Engineer: The target is an Apea-like HEPN domain-containing protein from Gammaproteobacteria.

Target sequence: MEQMDELSFTFFKLFSRMEYALKAASFNNGDGNANANWTAFAGHIDAAFQALDDSSLKEAIEYILKNPPKKQVIKDGLINWSSVEPSHQNTTDLLILYIRRVRNNLFHGGKFNEHWFDPERSEELISSSICVLESALPLSQDVQDAYDG

Starting binder sequence: SALAALRKIFDGYYNLLMSFAREVGKKSKLGRRIYKKVKKDANKVRKEFYYRVENDEDNREKILKEFMEALFDLAFILILNYDDVVKEGAEEN

Predicted starting complex, target first:
Amino acid sequence: MEQMDELSFTFFKLFSRMEYALKAASFNNGDGNANANWTAFAGHIDAAFQALDDSSLKEAIEYILKNPPKKQVIKDGLINWSSVEPSHQNTTDLLILYIRRVRNNLFHGGKFNEHWFDPERSEELISSSICVLESALPLSQDVQDAYDG
Amino acid sequence: SALAALRKIFDGYYNLLMSFAREVGKKSKLGRRIYKKVKKDANKVRKEFYYRVENDEDNREKILKEFMEALFDLAFILILNYDDVVKEGAEEN
């Protein structure tokens, strides 16, 4: 729990700071202060991200794609889990959509998160998500500048 | 029920945020000030979430997503101040 909490906290800080950076840069959903536009960010960096040649990143990507996090949904008035692949525009978008699921699942406890609370799989999903986000961040100078603040 | 499930999901996130805020609040006078602000804002977010999901059945999932982002914004406030809170706590001791 505490080791998972430390890694989870690291991931949460990274994700949250990037999300702020997206909003502060040009990756928001209009109206100025809405939500971070992760899909637009993914589209912007997709070519550069796919061109990265790093074995640790390739392993992280492969792990996420082979072990996609489930989406928390409501079915028949109860919390349930969906393995449906989200609609996406490119592979970077898909990875980020999965990482957003990791963030959302991070804060949900109890028996509805049994897959999430498999320590081996949860730890690797979180580590892989960190690797992907850290690799994506510098691919937009505007986001990196906002992130460094 | 669907309403009960949505509230349970939101409350899970709310409780984790408040747990983090309380830990920040224990570390220093700065932390306690930030905790009080986050607590006040989180309570307003929860009250508005409960009202919106009860009164807008057609948009419940969209409402959950919107109010979850509000909770994440509050968590970011805790993260932004964390190093300063810990540093002040060391100076107080």

Analyst: All the structures and binding effects discussed here are computed predictions rather than measurements.

Engineer: With the starting binder as the reference, the first trial is E69G, in its third helix. What happens?

Analyst: Predicted binding is reduced. Binder Glu69 forms a salt bridge with target Arg103, although it also lies near the like charge of target Glu19. The variant has no reliable pose, but losing that bridge is a plausible cost, and glycine also tends to destabilize helices.

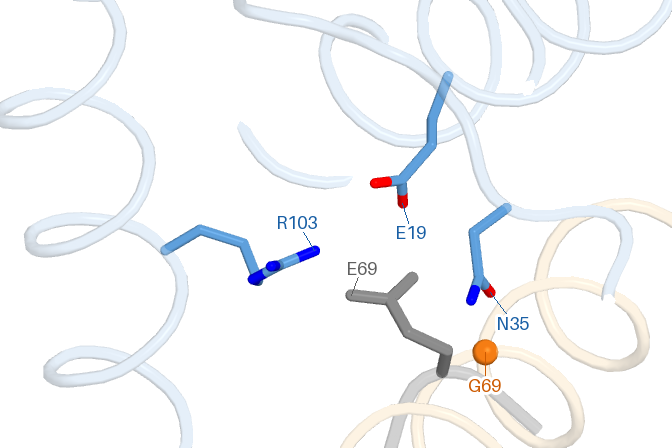
E69G beside target Glu19, Asn35 and Arg103, with the old side chain in gray, the new residue in orange and target residues in blue. Here and below, any dashes link polar atoms that lie close in one sampled model; a bond that most other predictions lack is treated as absent in the text.

Engineer: What about S1L at the binder's N-terminus, together with A5L in the first helix?

Analyst: The pair comes out behind in the prediction. Binder Ser1 only grazes target Gly77, while Ala5 rests against target Ile74 and Leu78. Leucine may be too bulky at position 5, but the variant cannot be placed with confidence, and either substitution could be responsible.

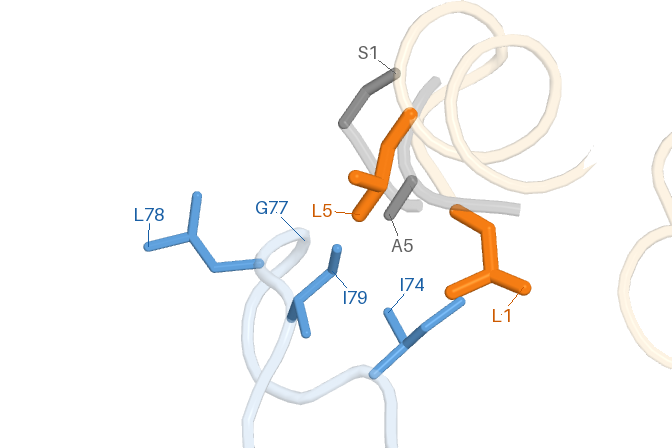
A5L and S1L with target Ile74, Gly77, Leu78 and Ile79.

Engineer: How does G12W, in the first helix, fare?

Analyst: Predicted affinity falls. Binder Gly12 makes only glancing contact with target Phe107. There may be too little room here for an indole ring, though no dependable pose is available to confirm a clash.

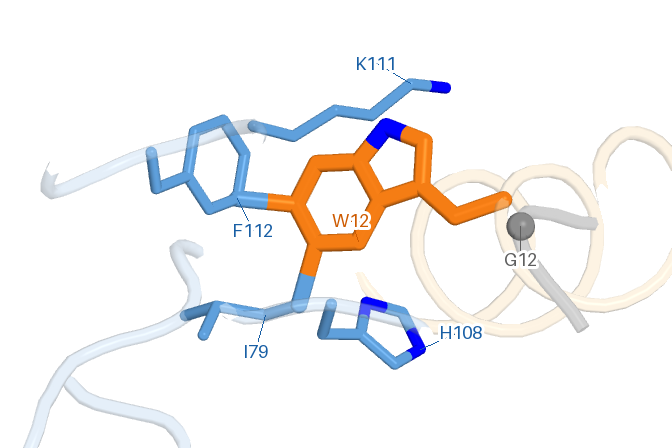
G12W with target Ile79, His108, Lys111 and Phe112.

Engineer: And A5L combined with D73W, in the third helix?

Analyst: Predicted binding is reduced, so the starting binder remains the reference. Tryptophan cannot keep binder Asp73's salt bridge with target Lys23, and leucine again adds bulk beside target Ile74 and Leu78. The new arrangement is uncertain, and the two effects cannot be separated.

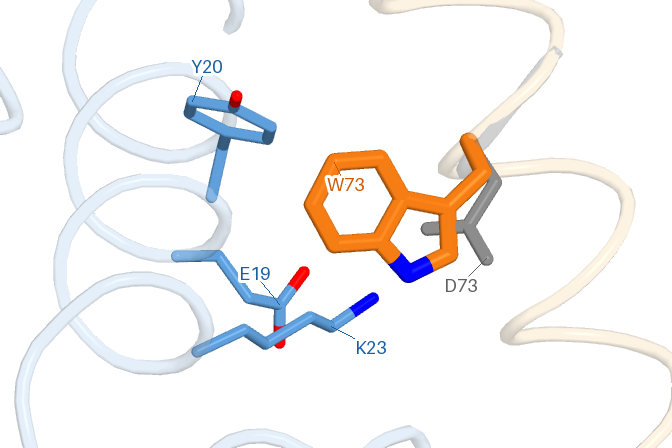
D73W, laid onto the reference's pose, with target Glu19, Tyr20 and Lys23.

Engineer: What does L6Y do in the first helix?

Analyst: Predicted affinity rises, and this variant becomes the reference. Both leucine and tyrosine lie against target Ile74 on a strand. Since the partner stays the same, the contacts don't explain the gain or establish a need for an aromatic ring.

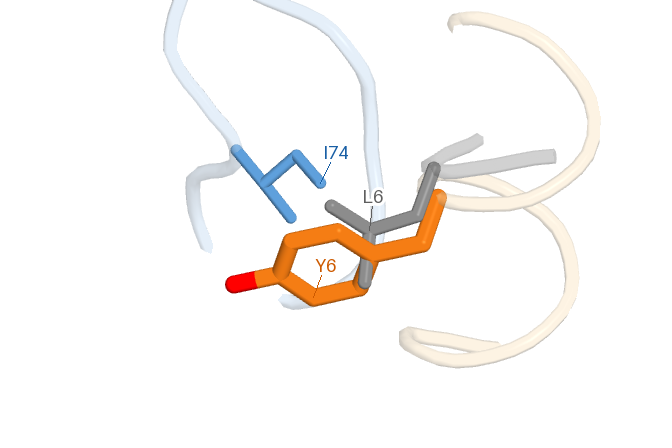
L6Y beside target Ile74.

Engineer: With Tyr6 carried forward, what about F72Y in the third helix?

Analyst: Predicted affinity falls sharply. Binder Phe72 nestles among target Phe12, Arg103, Asn104 and Phe107. Tyrosine adds only a hydroxyl, which suggests that this site lacks either the room or a suitable hydrogen-bond partner for it. The variant yields no trustworthy pose to settle which.

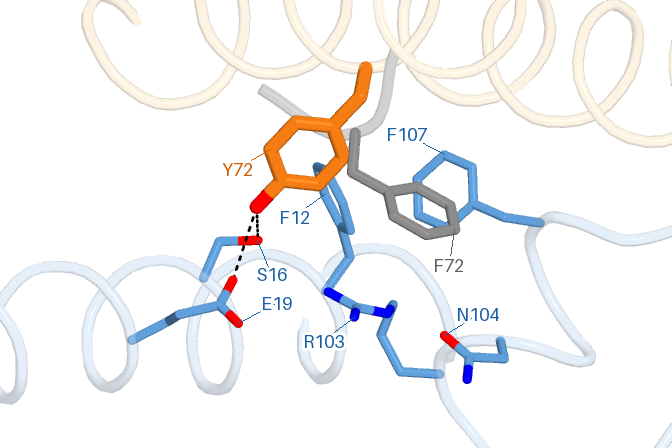
F72Y among target Phe12, Ser16, Glu19, Arg103, Asn104 and Phe107.

Engineer: Suppose that helix takes E69H and F72V together?

Analyst: That comes out far behind in the prediction, and the reference stands. Histidine removes the negative charge paired with target Arg103, while valine offers much less packing surface than phenylalanine and suits a helix less well. Both could contribute, but their shares and the new contacts are unclear.

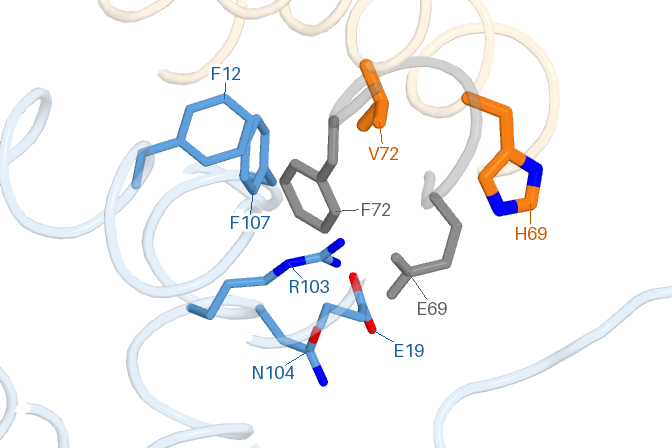
F72V and E69H with target Phe12, Glu19, Arg103, Asn104 and Phe107.

Engineer: What is the result of L16S, in the first helix?

Analyst: Predicted binding is improved, making this the reference. Binder Leu16 leans on target Phe107; serine keeps that contact and adds a hydrogen bond to the same residue's backbone. A small hydroxyl-bearing side chain may therefore satisfy a polar group that leucine cannot.

Contacts also shift elsewhere. Binder Leu17 and Ala75 now meet target Phe107, and binder Phe76 reaches target Tyr20, while binder Phe72 and Ala75 lose touch with target Phe12. The hydrogen bond may be only part of the explanation.

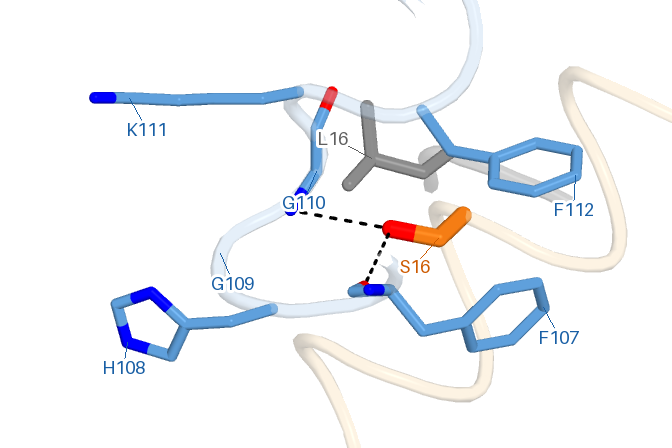
L16S beside the target stretch from Phe107 to Phe112.

Engineer: On that background, how do K65D and M68I do in the third helix?

Analyst: Together they come out ahead in the prediction, and both join the reference. Binder Lys65 sits near target Arg100, so replacing it plausibly relieves repulsion between positive charges. Binder Met68 just brushes target Asn104. Neither new residue holds a consistent target contact, and binder Tyr13 loses its packing against target Phe107. Charge relief is a reasonable inference, but neither substitution can be credited alone.

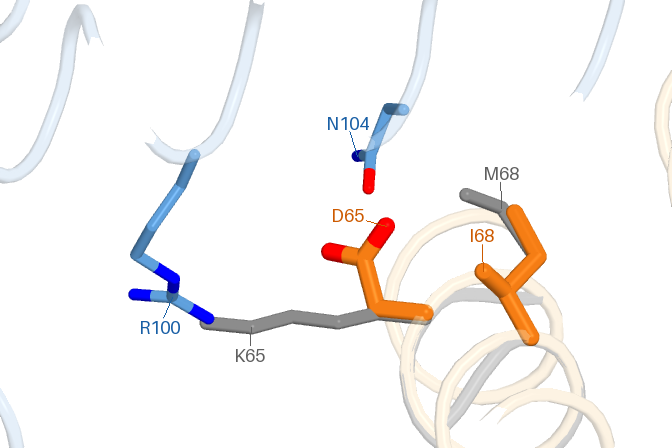
K65D and M68I with target Arg100 and Asn104.

Engineer: What about F76A, further along that helix?

Analyst: Predicted affinity rises, and the substitution is kept. Binder Phe76 covers target Ser16, Arg17 and Tyr20, whereas alanine scarcely reaches target Ser16. Binder Leu80 now settles against target Ser16 and Arg17, and binder Asp65 gains a salt bridge with target Lys71, though binder Phe20 leaves target Phe9. Removing the large ring may let the helix seat better, outweighing the ring's own contacts.

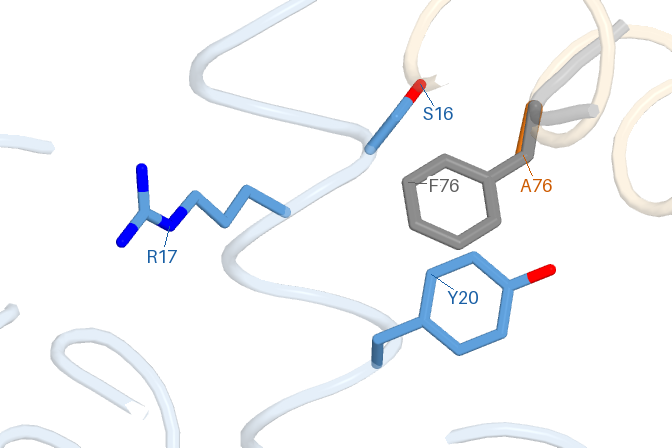
F76A with target Ser16, Arg17 and Tyr20.

Engineer: How does the same exchange fare a turn earlier, as F72A?

Analyst: Here predicted binding is reduced, so the reference keeps Phe72. That ring contacts target Arg103, Asn104 and Phe107, and alanine retains only Phe107. Binder Tyr13 and Leu71 pick up contacts with target Phe107, while binder Ile79 loses target Phe9. Taken with the tyrosine and valine variants, this suggests a site suited to the size and nonpolar character of a plain phenyl ring.

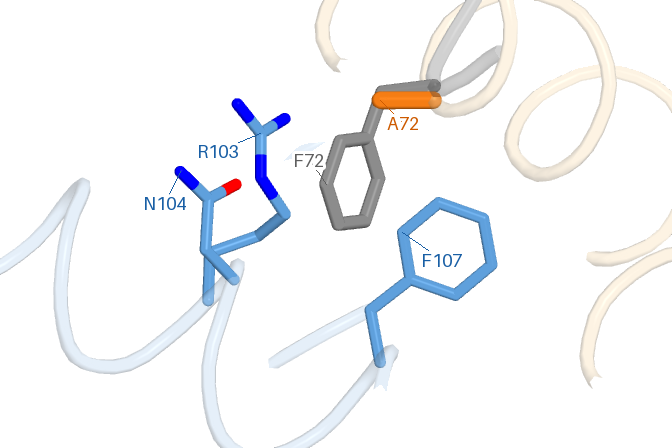
F72A with target Arg103, Asn104 and Phe107.

Engineer: What does S1N do at the N-terminus?

Analyst: Predicted binding is essentially unchanged, and the reference keeps serine. Either residue only skims target Gly77, as might be expected for a polar side chain at the interface's edge.

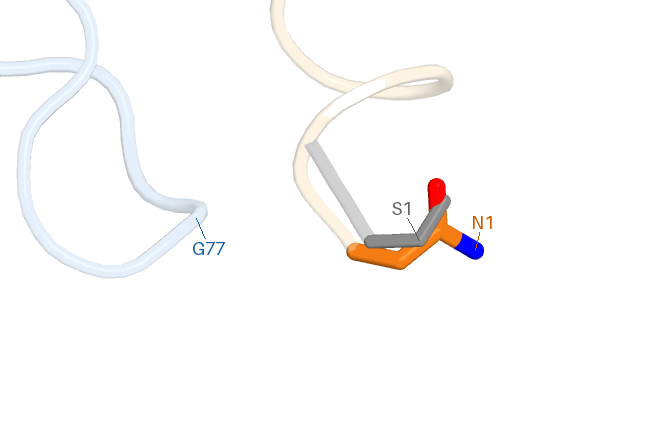
S1N beside target Gly77.

Engineer: And Y6N with L17I, both in the first helix?

Analyst: They come out about level in the prediction and are not carried forward. Binder Asn6 still meets target Ile74, and binder Ile17 preserves the contact with target Phe107. Binder Tyr13 regains target Phe107, binder Phe72 regains target Phe12, and binder Ala75 switches from Phe107 to Phe12. Tyrosine thus seems dispensable at position 6, at least alongside L17I, although opposing effects could be cancelling.

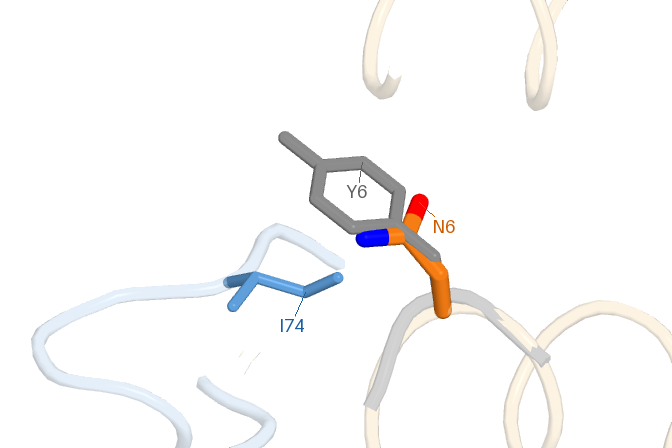
Y6N beside target Ile74.

Engineer: What happens with E69D in the third helix?

Analyst: Predicted affinity holds about steady, so Glu69 stays. In the reference it forms salt bridges with both target Arg100 and Arg103. The shorter aspartate keeps both and no longer sits close to target Glu19, with no clear benefit. Set beside the glycine and histidine variants, this suggests that negative charge matters more here than exact length.

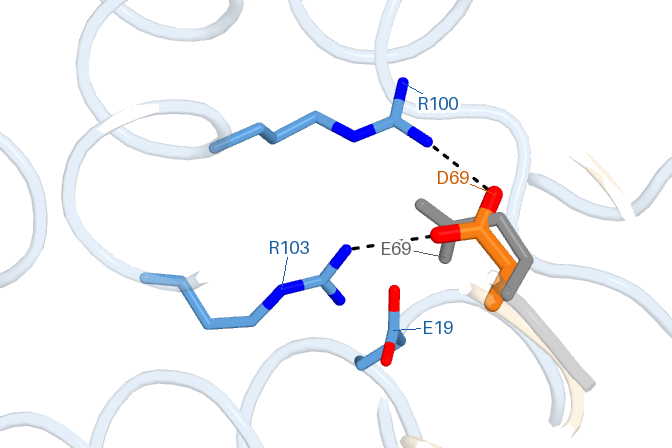
E69D with target Glu19, Arg100 and Arg103.

Engineer: How about A5S and S19N in the first helix?

Analyst: Predicted binding is about unchanged, and neither is adopted. Binder Ser5 keeps alanine's contact with target Ile74 and adds a hydrogen bond to the backbone of target Gly77. Binder position 19 has no lasting target contact with either side chain. The new bond may merely repay the cost of taking the hydroxyl out of water.

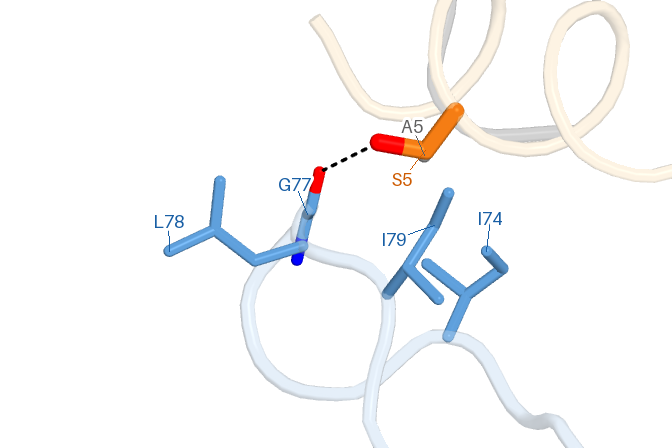
A5S with target Ile74, Gly77, Leu78 and Ile79.

Engineer: Which design ranks highest overall?

Analyst: The one carrying L6Y, L16S, K65D, M68I and F76A. It comes out far ahead of the starting binder in the prediction, with a confidently modelled interface.

Its sequence is: SALAAYRKIFDGYYNSLMSFAREVGKKSKLGRRIYKKVKKDANKVRKEFYYRVENDEDNREKILDEFIEALFDLAAILILNYDDVVKEGAEEN

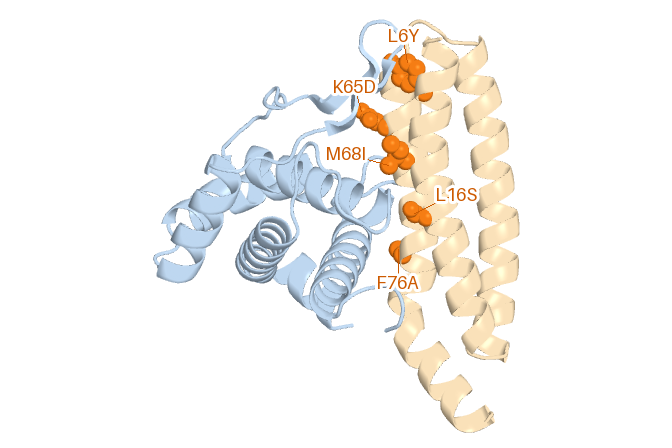
The whole final complex, with the target in pale blue, the binder in pale orange and side chains that differ from the start as orange spheres.

Engineer: What does this target want from a binder?

Analyst: The predictions favor phenylalanine at binder position 72, against target Arg103, Asn104 and Phe107, and an acidic residue at 69, facing target Arg100 and Arg103. They prefer serine to leucine at 16, where it bonds to the backbone of target Phe107 and His108 in the final model, and alanine to phenylalanine at 76. Binder Asp65, which pairs with target Lys71, is favored together with Ile68.

Beside target Ile74, they accept a small residue at binder position 5 and prefer tyrosine to leucine at 6, with asparagine tolerated alongside L17I. The modelled interface also includes nonpolar packing by binder Ile9 and Ile79, and salt bridges from binder Asp73 and Asp83 to target Lys23 and Lys13 respectively, though no trial isolates these.

The predictions argue against tyrosine or alanine at binder position 72, glycine at 69 and tryptophan at 12. Leucine at 1 or 5, histidine at 69, valine at 72 and tryptophan at 73 also warrant caution, although that evidence comes only from paired substitutions.